The target was a SAM-dependent methyltransferase from Erysipelothrix.

Target sequence: MRQYYDSLFQDLEGSNMYADFVKKHGQGSTLLEFACGTGDLLVKLSDQFDCVGLDLDKTMIDKAIAKYPQFASKFTVGNFLTYRDTKHYDTLICVGDSLNYLHDEDELNQFVESATFFSNCIILDMHHPYRLEEFEDGYYEEGDTSEFQYMYVIDSEDDHLIHTINFMDGTFDQVLQWVFDPAILIEAFQAKGFTVEIYTDFETKGIESIGEKVMLVCKK

Starting minibinder sequence: RPRRSAEEFLAALLKFSPMFAILLGATVEEFKEILRQFVEEVGDPDKMTFKAFFKFIQRVKERRRQ

Co-folded model of the target and the binder:
Amino acid sequence: MRQYYDSLFQDLEGSNMYADFVKKHGQGSTLLEFACGTGDLLVKLSDQFDCVGLDLDKTMIDKAIAKYPQFASKFTVGNFLTYRDTKHYDTLICVGDSLNYLHDEDELNQFVESATFFSNCIILDMHHPYRLEEFEDGYYEEGDTSEFQYMYVIDSEDDHLIHTINFMDGTFDQVLQWVFDPAILIEAFQAKGFTVEIYTDFETKGIESIGEKVMLVCKK
Amino acid sequence: RPRRSAEEFLAALLKFSPMFAILLGATVEEFKEILRQFVEEVGDPDKMTFKAFFKFIQRVKERRRQ
Repeated sequence: MRQYYDSLFQDLEGSNMYADFVKKHGQGSTLLEFACGTGDLLVKLSDQFDCVGLDLDKTMIDKAIAKYPQFASKFTVGNFLTYRDTKHYDTLICVGDSLNYLHDEDELNQFVESATFFSNCIILDMHHPYRLEEFEDGYYEEGDTSEFQYMYVIDSEDDHLIHTINFMDGTFDQVLQWVFDPAILIEAFQAKGFTVEIYTDFETKGIESIGEKVMLVCKK
Repeated sequence: RPRRSAEEFLAALLKFSPMFAILLGATVEEFKEILRQFVEEVGDPDKMTFKAFFKFIQRVKERRRQ
């Protein structure tokens, strides 16, 4: 799934939107990116911040170093729930729906502990709860690449989005995303003394009744 | 978010009939009959959704496994 998911759903326009949002709301000159993937956002931010990136997946870090060899020392393999070093960062980000791969409130609370350990300015996103309604009847898309034919499906079940890529030979890959209540994170950061600003889809203040992404800007 | 018609949906399912046949342990001709049964069971084009189809396929797959 990861290889095909990245090549099919990579969005250069989306990376620019995240970079603009982080530059608008971020602080200082040092930045830590949780779940940096292949490094595209980190590199875009490096004209304003001294950036370090962390990703659990060694394959993603290997691709990031291959793609951006002059940033090789800026990428690290690690689990953002448990990773620690002695450095504090002026801004921390965790974006691109990365938190929706967490499994429960304990992991969300572990994220908050980790993020607040590193920074007093935290920028994150998550799926808007409306995404469950958006896909309640299912979504499908068929396509062709030079190497294979596929049917990509998004379905919602309970509080999860289920992404499936199906191939003509009957094989498939599947990924689940937990669409948790944003209040869990809002309240957790507020309990740590942070002021939390809430955005829907980058520009609209508040959660709104309809949207694709909820963004939080947490500052102490 | 443009909604596809029932006709467009059924065309997509037929295009991918080899995939669904493999998923069900069936022939393509058997899948086409299964798809006809799905259309008959649902009836209403406005209710011919991917979720309804997927639920139908899971029930068929379970029955064929027994």

All structures and changes in binding were computed rather than measured, and reflect how a predictive model judged each variant's interface.

The first mutant carried two swaps in the binder, Phe16→Tyr/Lys51→Arg. Phe16, in helix 1, lay against the target's Glu142, Tyr150, Met151 and Met168. Lys51, in helix 3, formed a salt bridge with the target's Asp155 and hydrogen bonds to its backbone at Glu136, Asp137 and Ser156. The pair ranked worse, so the starting design remained the running best. The mutant could not be placed reliably on the target. Either larger side chain may have fitted poorly, but their effects could not be separated.

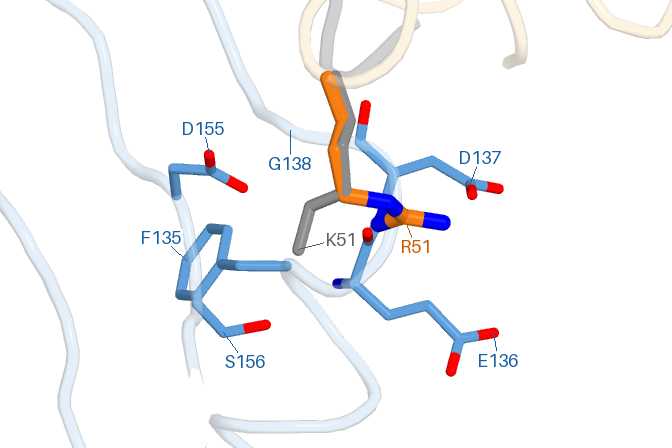
Lys51→Arg, overlaid on the earlier design's pose near target Glu136, Asp137, Asp155 and Ser156, with the old side chain gray, the new one orange and target residues blue. In every panel, a dashed line is a polar contact in that particular model; the text follows the consensus of the predictions, so the two can differ.

Next came Arg4→Ile, in the loop ahead of helix 1. The arginine had rested on the target's Tyr140, hydrogen-bonded to it, and paired with the target's Glu142. Predicted affinity fell. No trustworthy binding geometry emerged, but a short, branched hydrocarbon presumably lacked the reach and charge that suit an acidic neighbor.

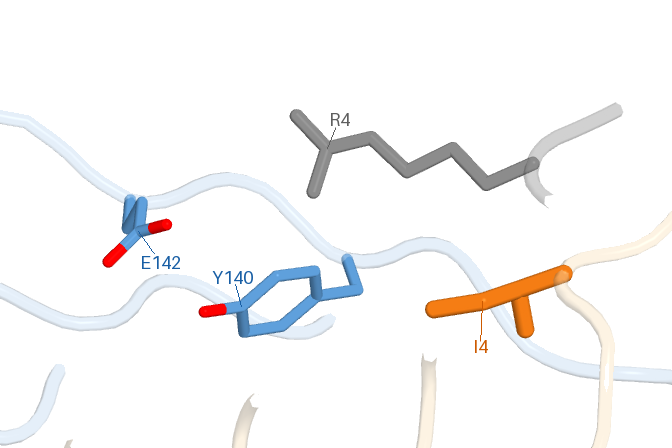
Arg4→Ile beside target Tyr140 and Glu142.

Arg4→Phe put an aromatic ring in place of the same arginine, again beside the target's Tyr140 and Glu142. This swap was predicted to be harmful, and it left the binder's position uncertain. A phenyl ring can in principle stack with a tyrosine, but it probably could not make up for the lost charge and hydrogen bonding.

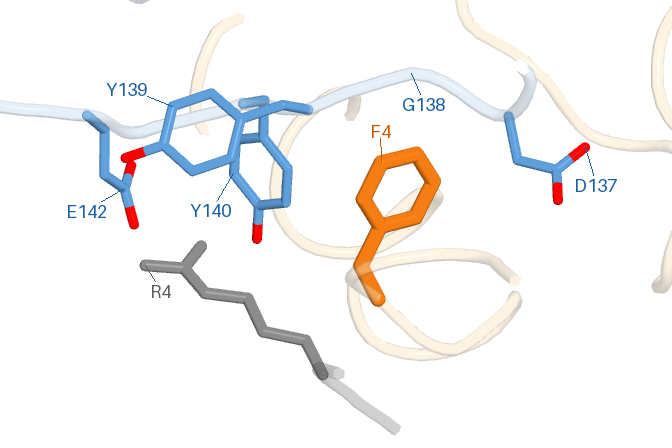
Arg4→Phe with target Asp137 through Tyr140, and Glu142.

Phe50→Tyr added a hydroxyl to a helix 3 ring that touched the target's Tyr140 and Val153. The mutant ranked better and became the running best. Tyr50 stayed against Val153 and now met the target's Gly138 instead of Tyr140. A more polar ring tip may have suited the backbone of that target loop, but the hydroxyl showed no hydrogen bond to the target, so the contacts did not fully explain the gain.

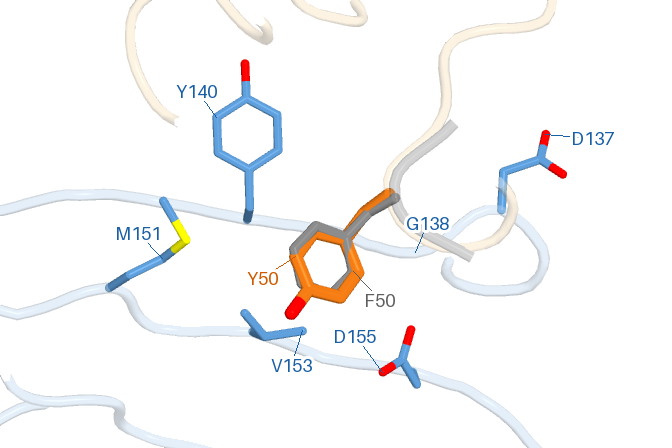
Phe50→Tyr among target Gly138, Tyr140, Met151 and Val153.

On that background came Arg4→Lys/Lys51→Met. Arg4 still engaged the target's Tyr140 and Glu142, while Lys51 lay along the target's Asp137 and hydrogen-bonded to the backbone there and at Glu136 and Ser156. The pair was predicted to be harmless, but brought no gain and was not kept. Lys4 leaned on Tyr140 and bonded to its backbone, without the salt bridge. Met51 kept the backbone bond to Asp137 and touched the target's Asp155. Long, flexible replacements seemed acceptable at both sites, although one swap could have offset the other.

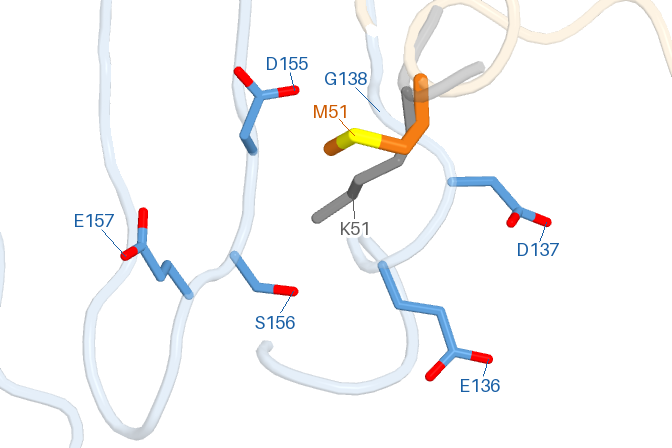
Lys51→Met near target Glu136, Asp137, Asp155 and Ser156.

Leu23→Gln changed a helix 1 residue that only grazed the target's Gly170. Predicted affinity rose, and Gln23 joined Tyr50 in the running best. The glutamine hydrogen-bonded to the target's Asn166 and to the backbone of Gly170. Nearby, the binder's Phe20 gained contact with the target's Met151, and the binder's Ile22 with Gly170. The amide had polar partners that leucine could not use, and it likely helped seat this stretch of helix against the target's strands.

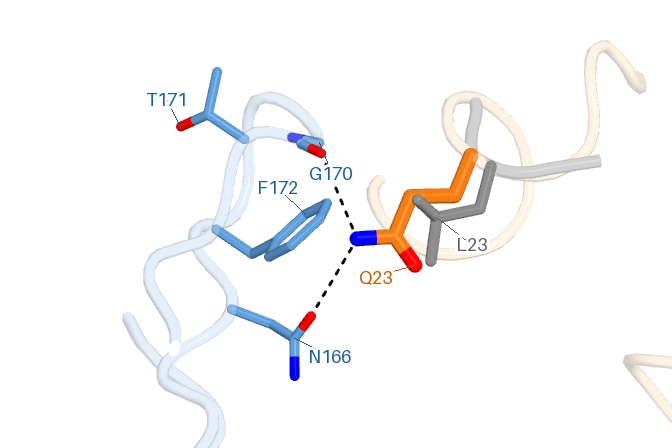
Leu23→Gln with target Asn166, Gly170, Thr171 and Phe172.

Arg36→Asp reversed a charge in helix 2, at a position with no lasting hold on the target. Predicted affinity was essentially unchanged, and the running best kept its arginine. Asp36 made no steady contact either, although the binder's Tyr50 picked up a backbone hydrogen bond with the target's Asp137. The site was probably too far from the interface for its charge to matter.

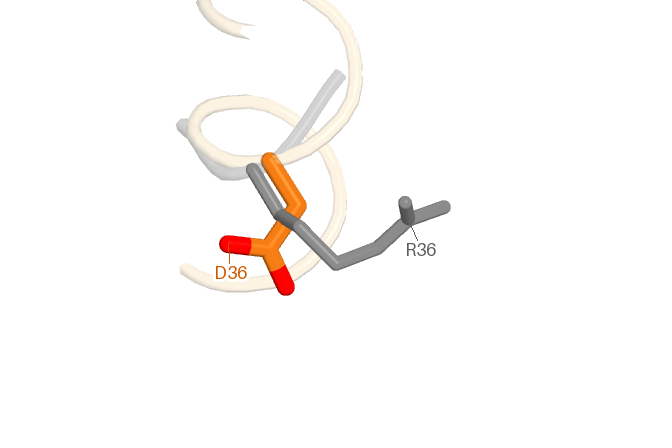
Arg36→Asp, with no target residue near enough to be drawn.

Arg4→His/Gln23→Leu altered both the arginine beside the target's Tyr140 and Glu142 and the glutamine bonded to its Asn166 and Gly170. This mutant ranked worse. His4 still touched Tyr140 but made no salt bridge, and Glu142 paired with the binder's Lys15 instead. Leu23 had none of the glutamine's hydrogen bonds, and the added contacts of the binder's Phe20 and Ile22 disappeared. Undoing a helpful swap could account for the decline, so the histidine's share remained unclear.

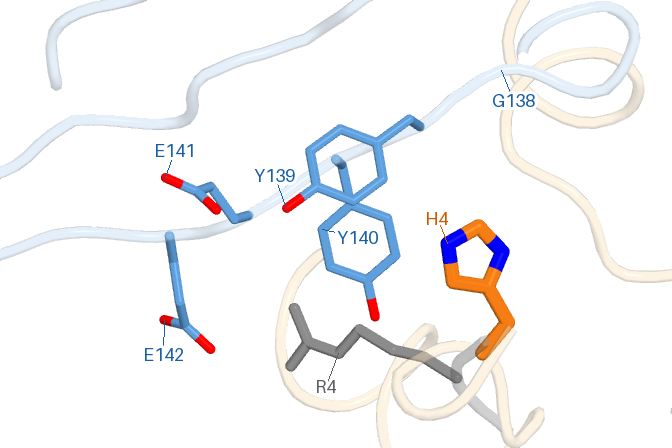
Arg4→His alongside target Gly138 through Glu142.

Lys51→Ile replaced a lysine that, in the running best, paired with the target's Asp155 and hydrogen-bonded to its backbone at Asp137 and Ser156. Predicted affinity fell sharply, and the binder had no dependable placement. Losing the charge may not have been the whole story, since methionine had been tolerated here in a double mutant. Isoleucine branches close to the backbone and may have crowded a spot where a slender chain could fit.

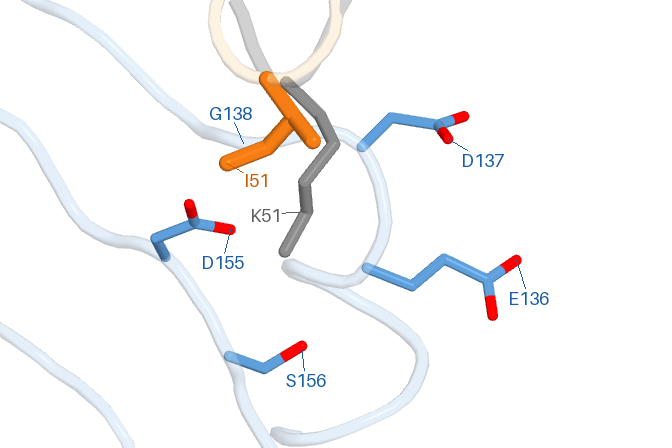
Lys51→Ile, overlaid on the earlier design's pose near target Asp137, Asp155 and Ser156.

Arg1→Met/Phe16→Arg combined a peripheral position with a central one. Arg1 merely brushed the target's Glu134, whereas Phe16 was surrounded by the target's Glu142, Gln149, Tyr150, Met151 and Met168. The mutant ranked far worse, and its contacts could not be read with confidence. Position 16 was the likelier culprit, because burying a charge beside methionines is costly, though neither swap was tested alone.

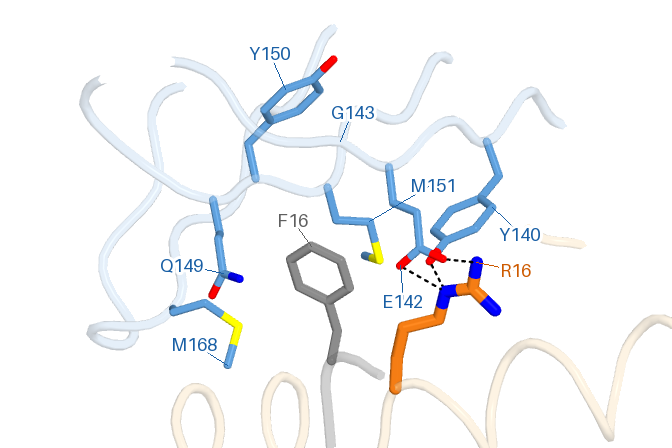
Phe16→Arg among target Glu142, Gln149, Tyr150, Met151 and Met168.

Ala12→Glu changed a small helix 1 residue that sat against the target's Tyr140. The swap was predicted to be very harmful. No reliable complex was obtained, but a plausible reading was that glutamate brought too much bulk into a tight space, along with a negative charge near the target's Glu142.

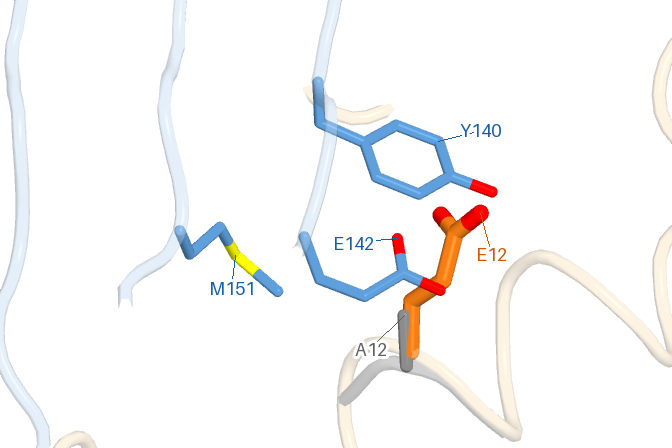
Ala12→Glu, overlaid on the earlier design's pose near target Tyr140, Glu142 and Met151.

Arg4→Tyr returned to the loop arginine that lay on the target's Tyr140 and paired with its Glu142. Predicted affinity fell steeply. Tyr4 kept contact with Tyr140 and hydrogen-bonded to the backbone of the target's Gly138, but the salt bridge was gone. The binder's Lys15 switched from the target's Asp144 to Glu142, while the binder's Phe9 lost a backbone hydrogen bond to Tyr140 and its Phe16 lost touch with the target's Gln149. Removing the positive charge seemed to unsettle contacts well along helix 1.

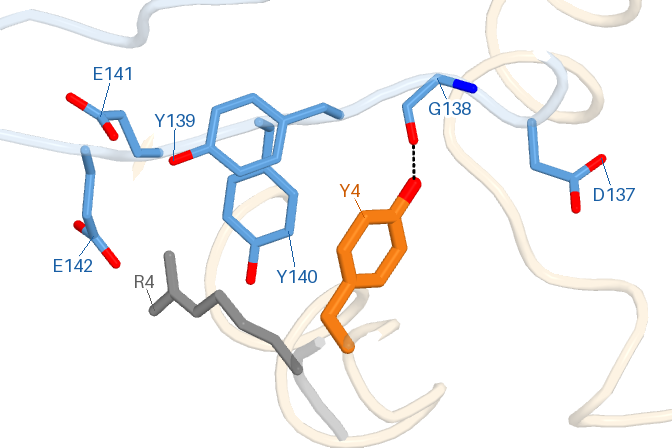
Arg4→Tyr with target Gly138, Tyr140 and Glu142.

Gln23→Thr put a shorter polar residue where glutamine had bonded to the target's Asn166 and Gly170. It ranked worse. Threonine hardly reached Gly170 and made neither hydrogen bond, and the binder's Ile22 lost its contact with that glycine. As with leucine, the side chain apparently could not deliver a polar group far enough from the helix.

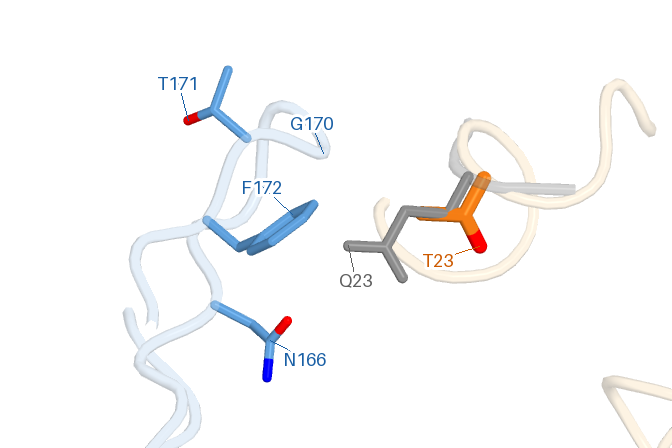
Gln23→Thr near target Asn166, Gly170, Thr171 and Phe172.

Phe9→Leu/Phe54→Glu exchanged two aromatic residues. Phe9, in helix 1, touched the target's Tyr140 and made a backbone hydrogen bond to it, while Phe54, in helix 3, had no regular partner on the target. The pair was predicted to be helpful, and both swaps entered the running best. Leu9 preserved both interactions with Tyr140, and Glu54 sat near the target's Asp155, a normally unfavorable meeting of like charges. The binder's Tyr50 gained contact with the target's Tyr140 and Met151, and the binder's Lys51 traded its bond to the target's Ser156 for a salt bridge with Glu157. Helix 3 may have settled more snugly, but neither swap could be given the credit alone.

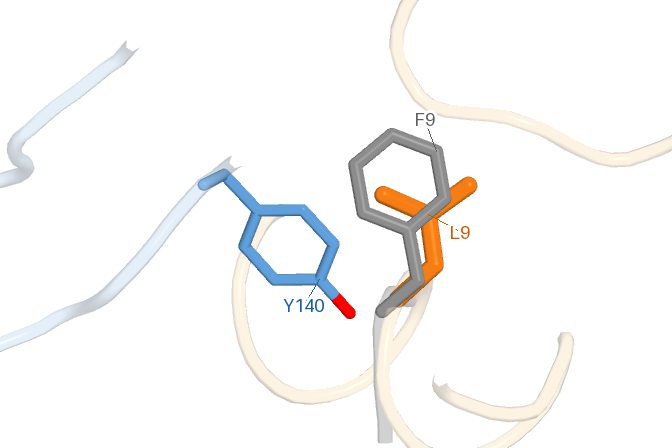
Phe9→Leu beside target Tyr140.

Arg3→Tyr/Arg4→Val removed neighboring charges from the binder's opening loop. Arg3 had paired with the target's Asp137, and Arg4 with the target's Glu142 while also holding its Tyr140. The mutant ranked far worse. Tyr3 found no stable partner, and Val4 kept only a nonpolar contact with Tyr140. Once again the binder's Lys15 left the target's Asp144 for Glu142, and the binder's Phe16 parted from the target's Gln149. The loop's positive charge probably mattered against this acidic surface.

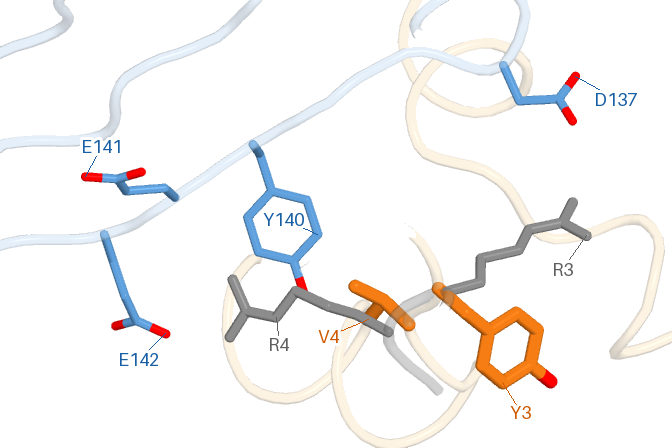
Arg3→Tyr/Arg4→Val with target Asp137, Tyr140, Glu141 and Glu142.

Ala12→Leu enlarged the residue facing the target's Tyr140 without adding a charge. Predicted affinity fell a long way. Leucine actually touched more of the target, reaching Glu142 and Met151 as well, but the binder's Phe16 lost contact with the target's Gln149. Taken with the glutamate result, this suggested a size limit, with anything bulky wedging the helix out of its preferred position.

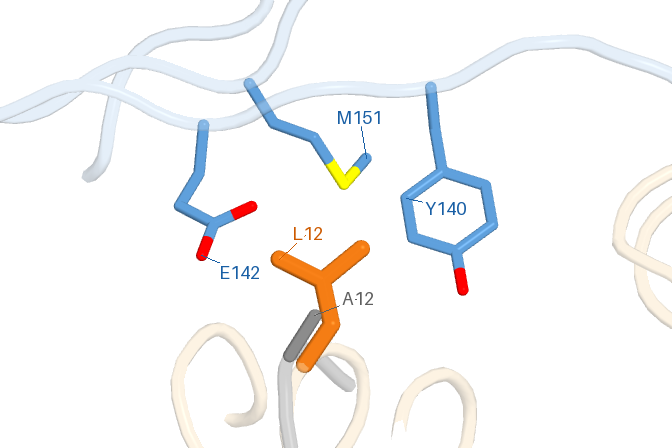
Ala12→Leu among target Tyr140, Glu142 and Met151.

Leu9→Glu placed an acid where leucine had nestled against the target's Tyr140. The swap was predicted to be strongly harmful. The backbone hydrogen bond survived, but the packing against the ring did not. The binder's Arg3, Tyr50 and Lys51 also lost their respective contacts with the target's Asp137, Met151 and Glu157. Since phenylalanine and leucine had both served here, the position appeared to need a hydrophobic side chain.

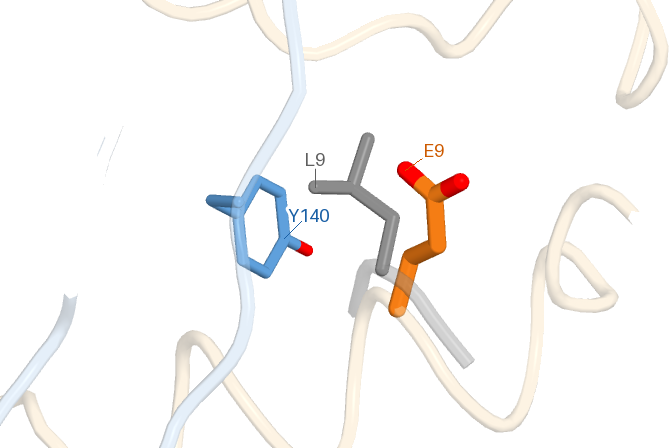
Leu9→Glu beside target Tyr140.

Met19→Ile changed a helix 1 residue lying across the target's Asn166, Phe167 and Met168. The mutant ranked worse and was not kept. Isoleucine touched the same residues, while the binder's Ala12 gained contact with the target's Glu142 and the binder's Lys15 lost its salt bridge to the target's Asp144. The local contacts did not explain the decline, though flexible methionine may have followed this surface better than a branched side chain could.

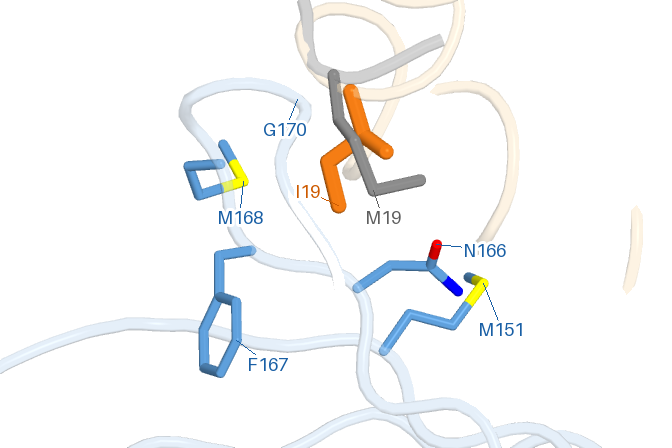
Met19→Ile with target Asn166, Phe167 and Met168.

The overall best design therefore carried Phe9→Leu/Leu23→Gln/Phe50→Tyr/Phe54→Glu. It ranked far better than the start, and its interface was predicted with confidence.

Its sequence was: RPRRSAEELLAALLKFSPMFAIQLGATVEEFKEILRQFVEEVGDPDKMTYKAFEKFIQRVKERRRQ

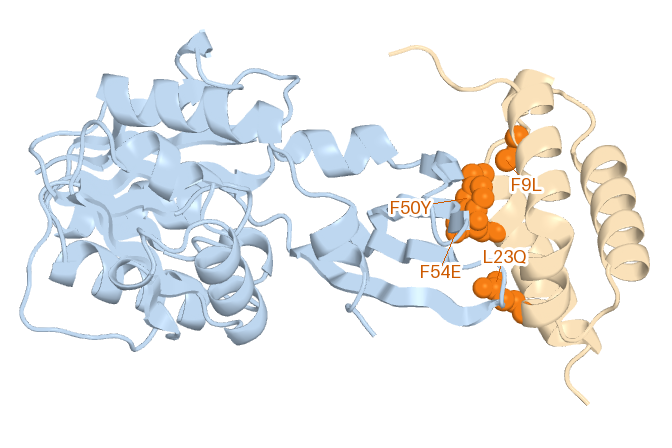
The whole final complex, with the target pale blue, the binder pale orange and the side chains that differ from the start as orange spheres.

What the predictions favored against this target was a closely fitted nonpolar center with positive charge around it. The target's Tyr140 was best enclosed by a hydrophobic residue at binder position 9, a small alanine at 12 and a tyrosine at 50. The strand surface around the target's Met151 and Met168 was covered by the binder's Phe16, Pro18, Met19 and Phe20. Beside that patch, binder position 23 did best with glutamine, long and polar enough to bond to the target's Asn166 and the backbone of Gly170.

Around the rim, the binder's Arg3, Arg4, Lys15 and Lys51 met the target's Asp137, Glu142, Asp144, Asp155 and Glu157. The predictions favored a long, positive side chain at binder position 4 and a slender one at 51, while position 36 tolerated either charge. They argued against aromatic or branched hydrophobic residues at 4, acid at 9, bulk at 12, a short or nonpolar residue at 23, and isoleucine at 19 or 51. Replacing Phe16 also looked costly, though that evidence came only from double mutants.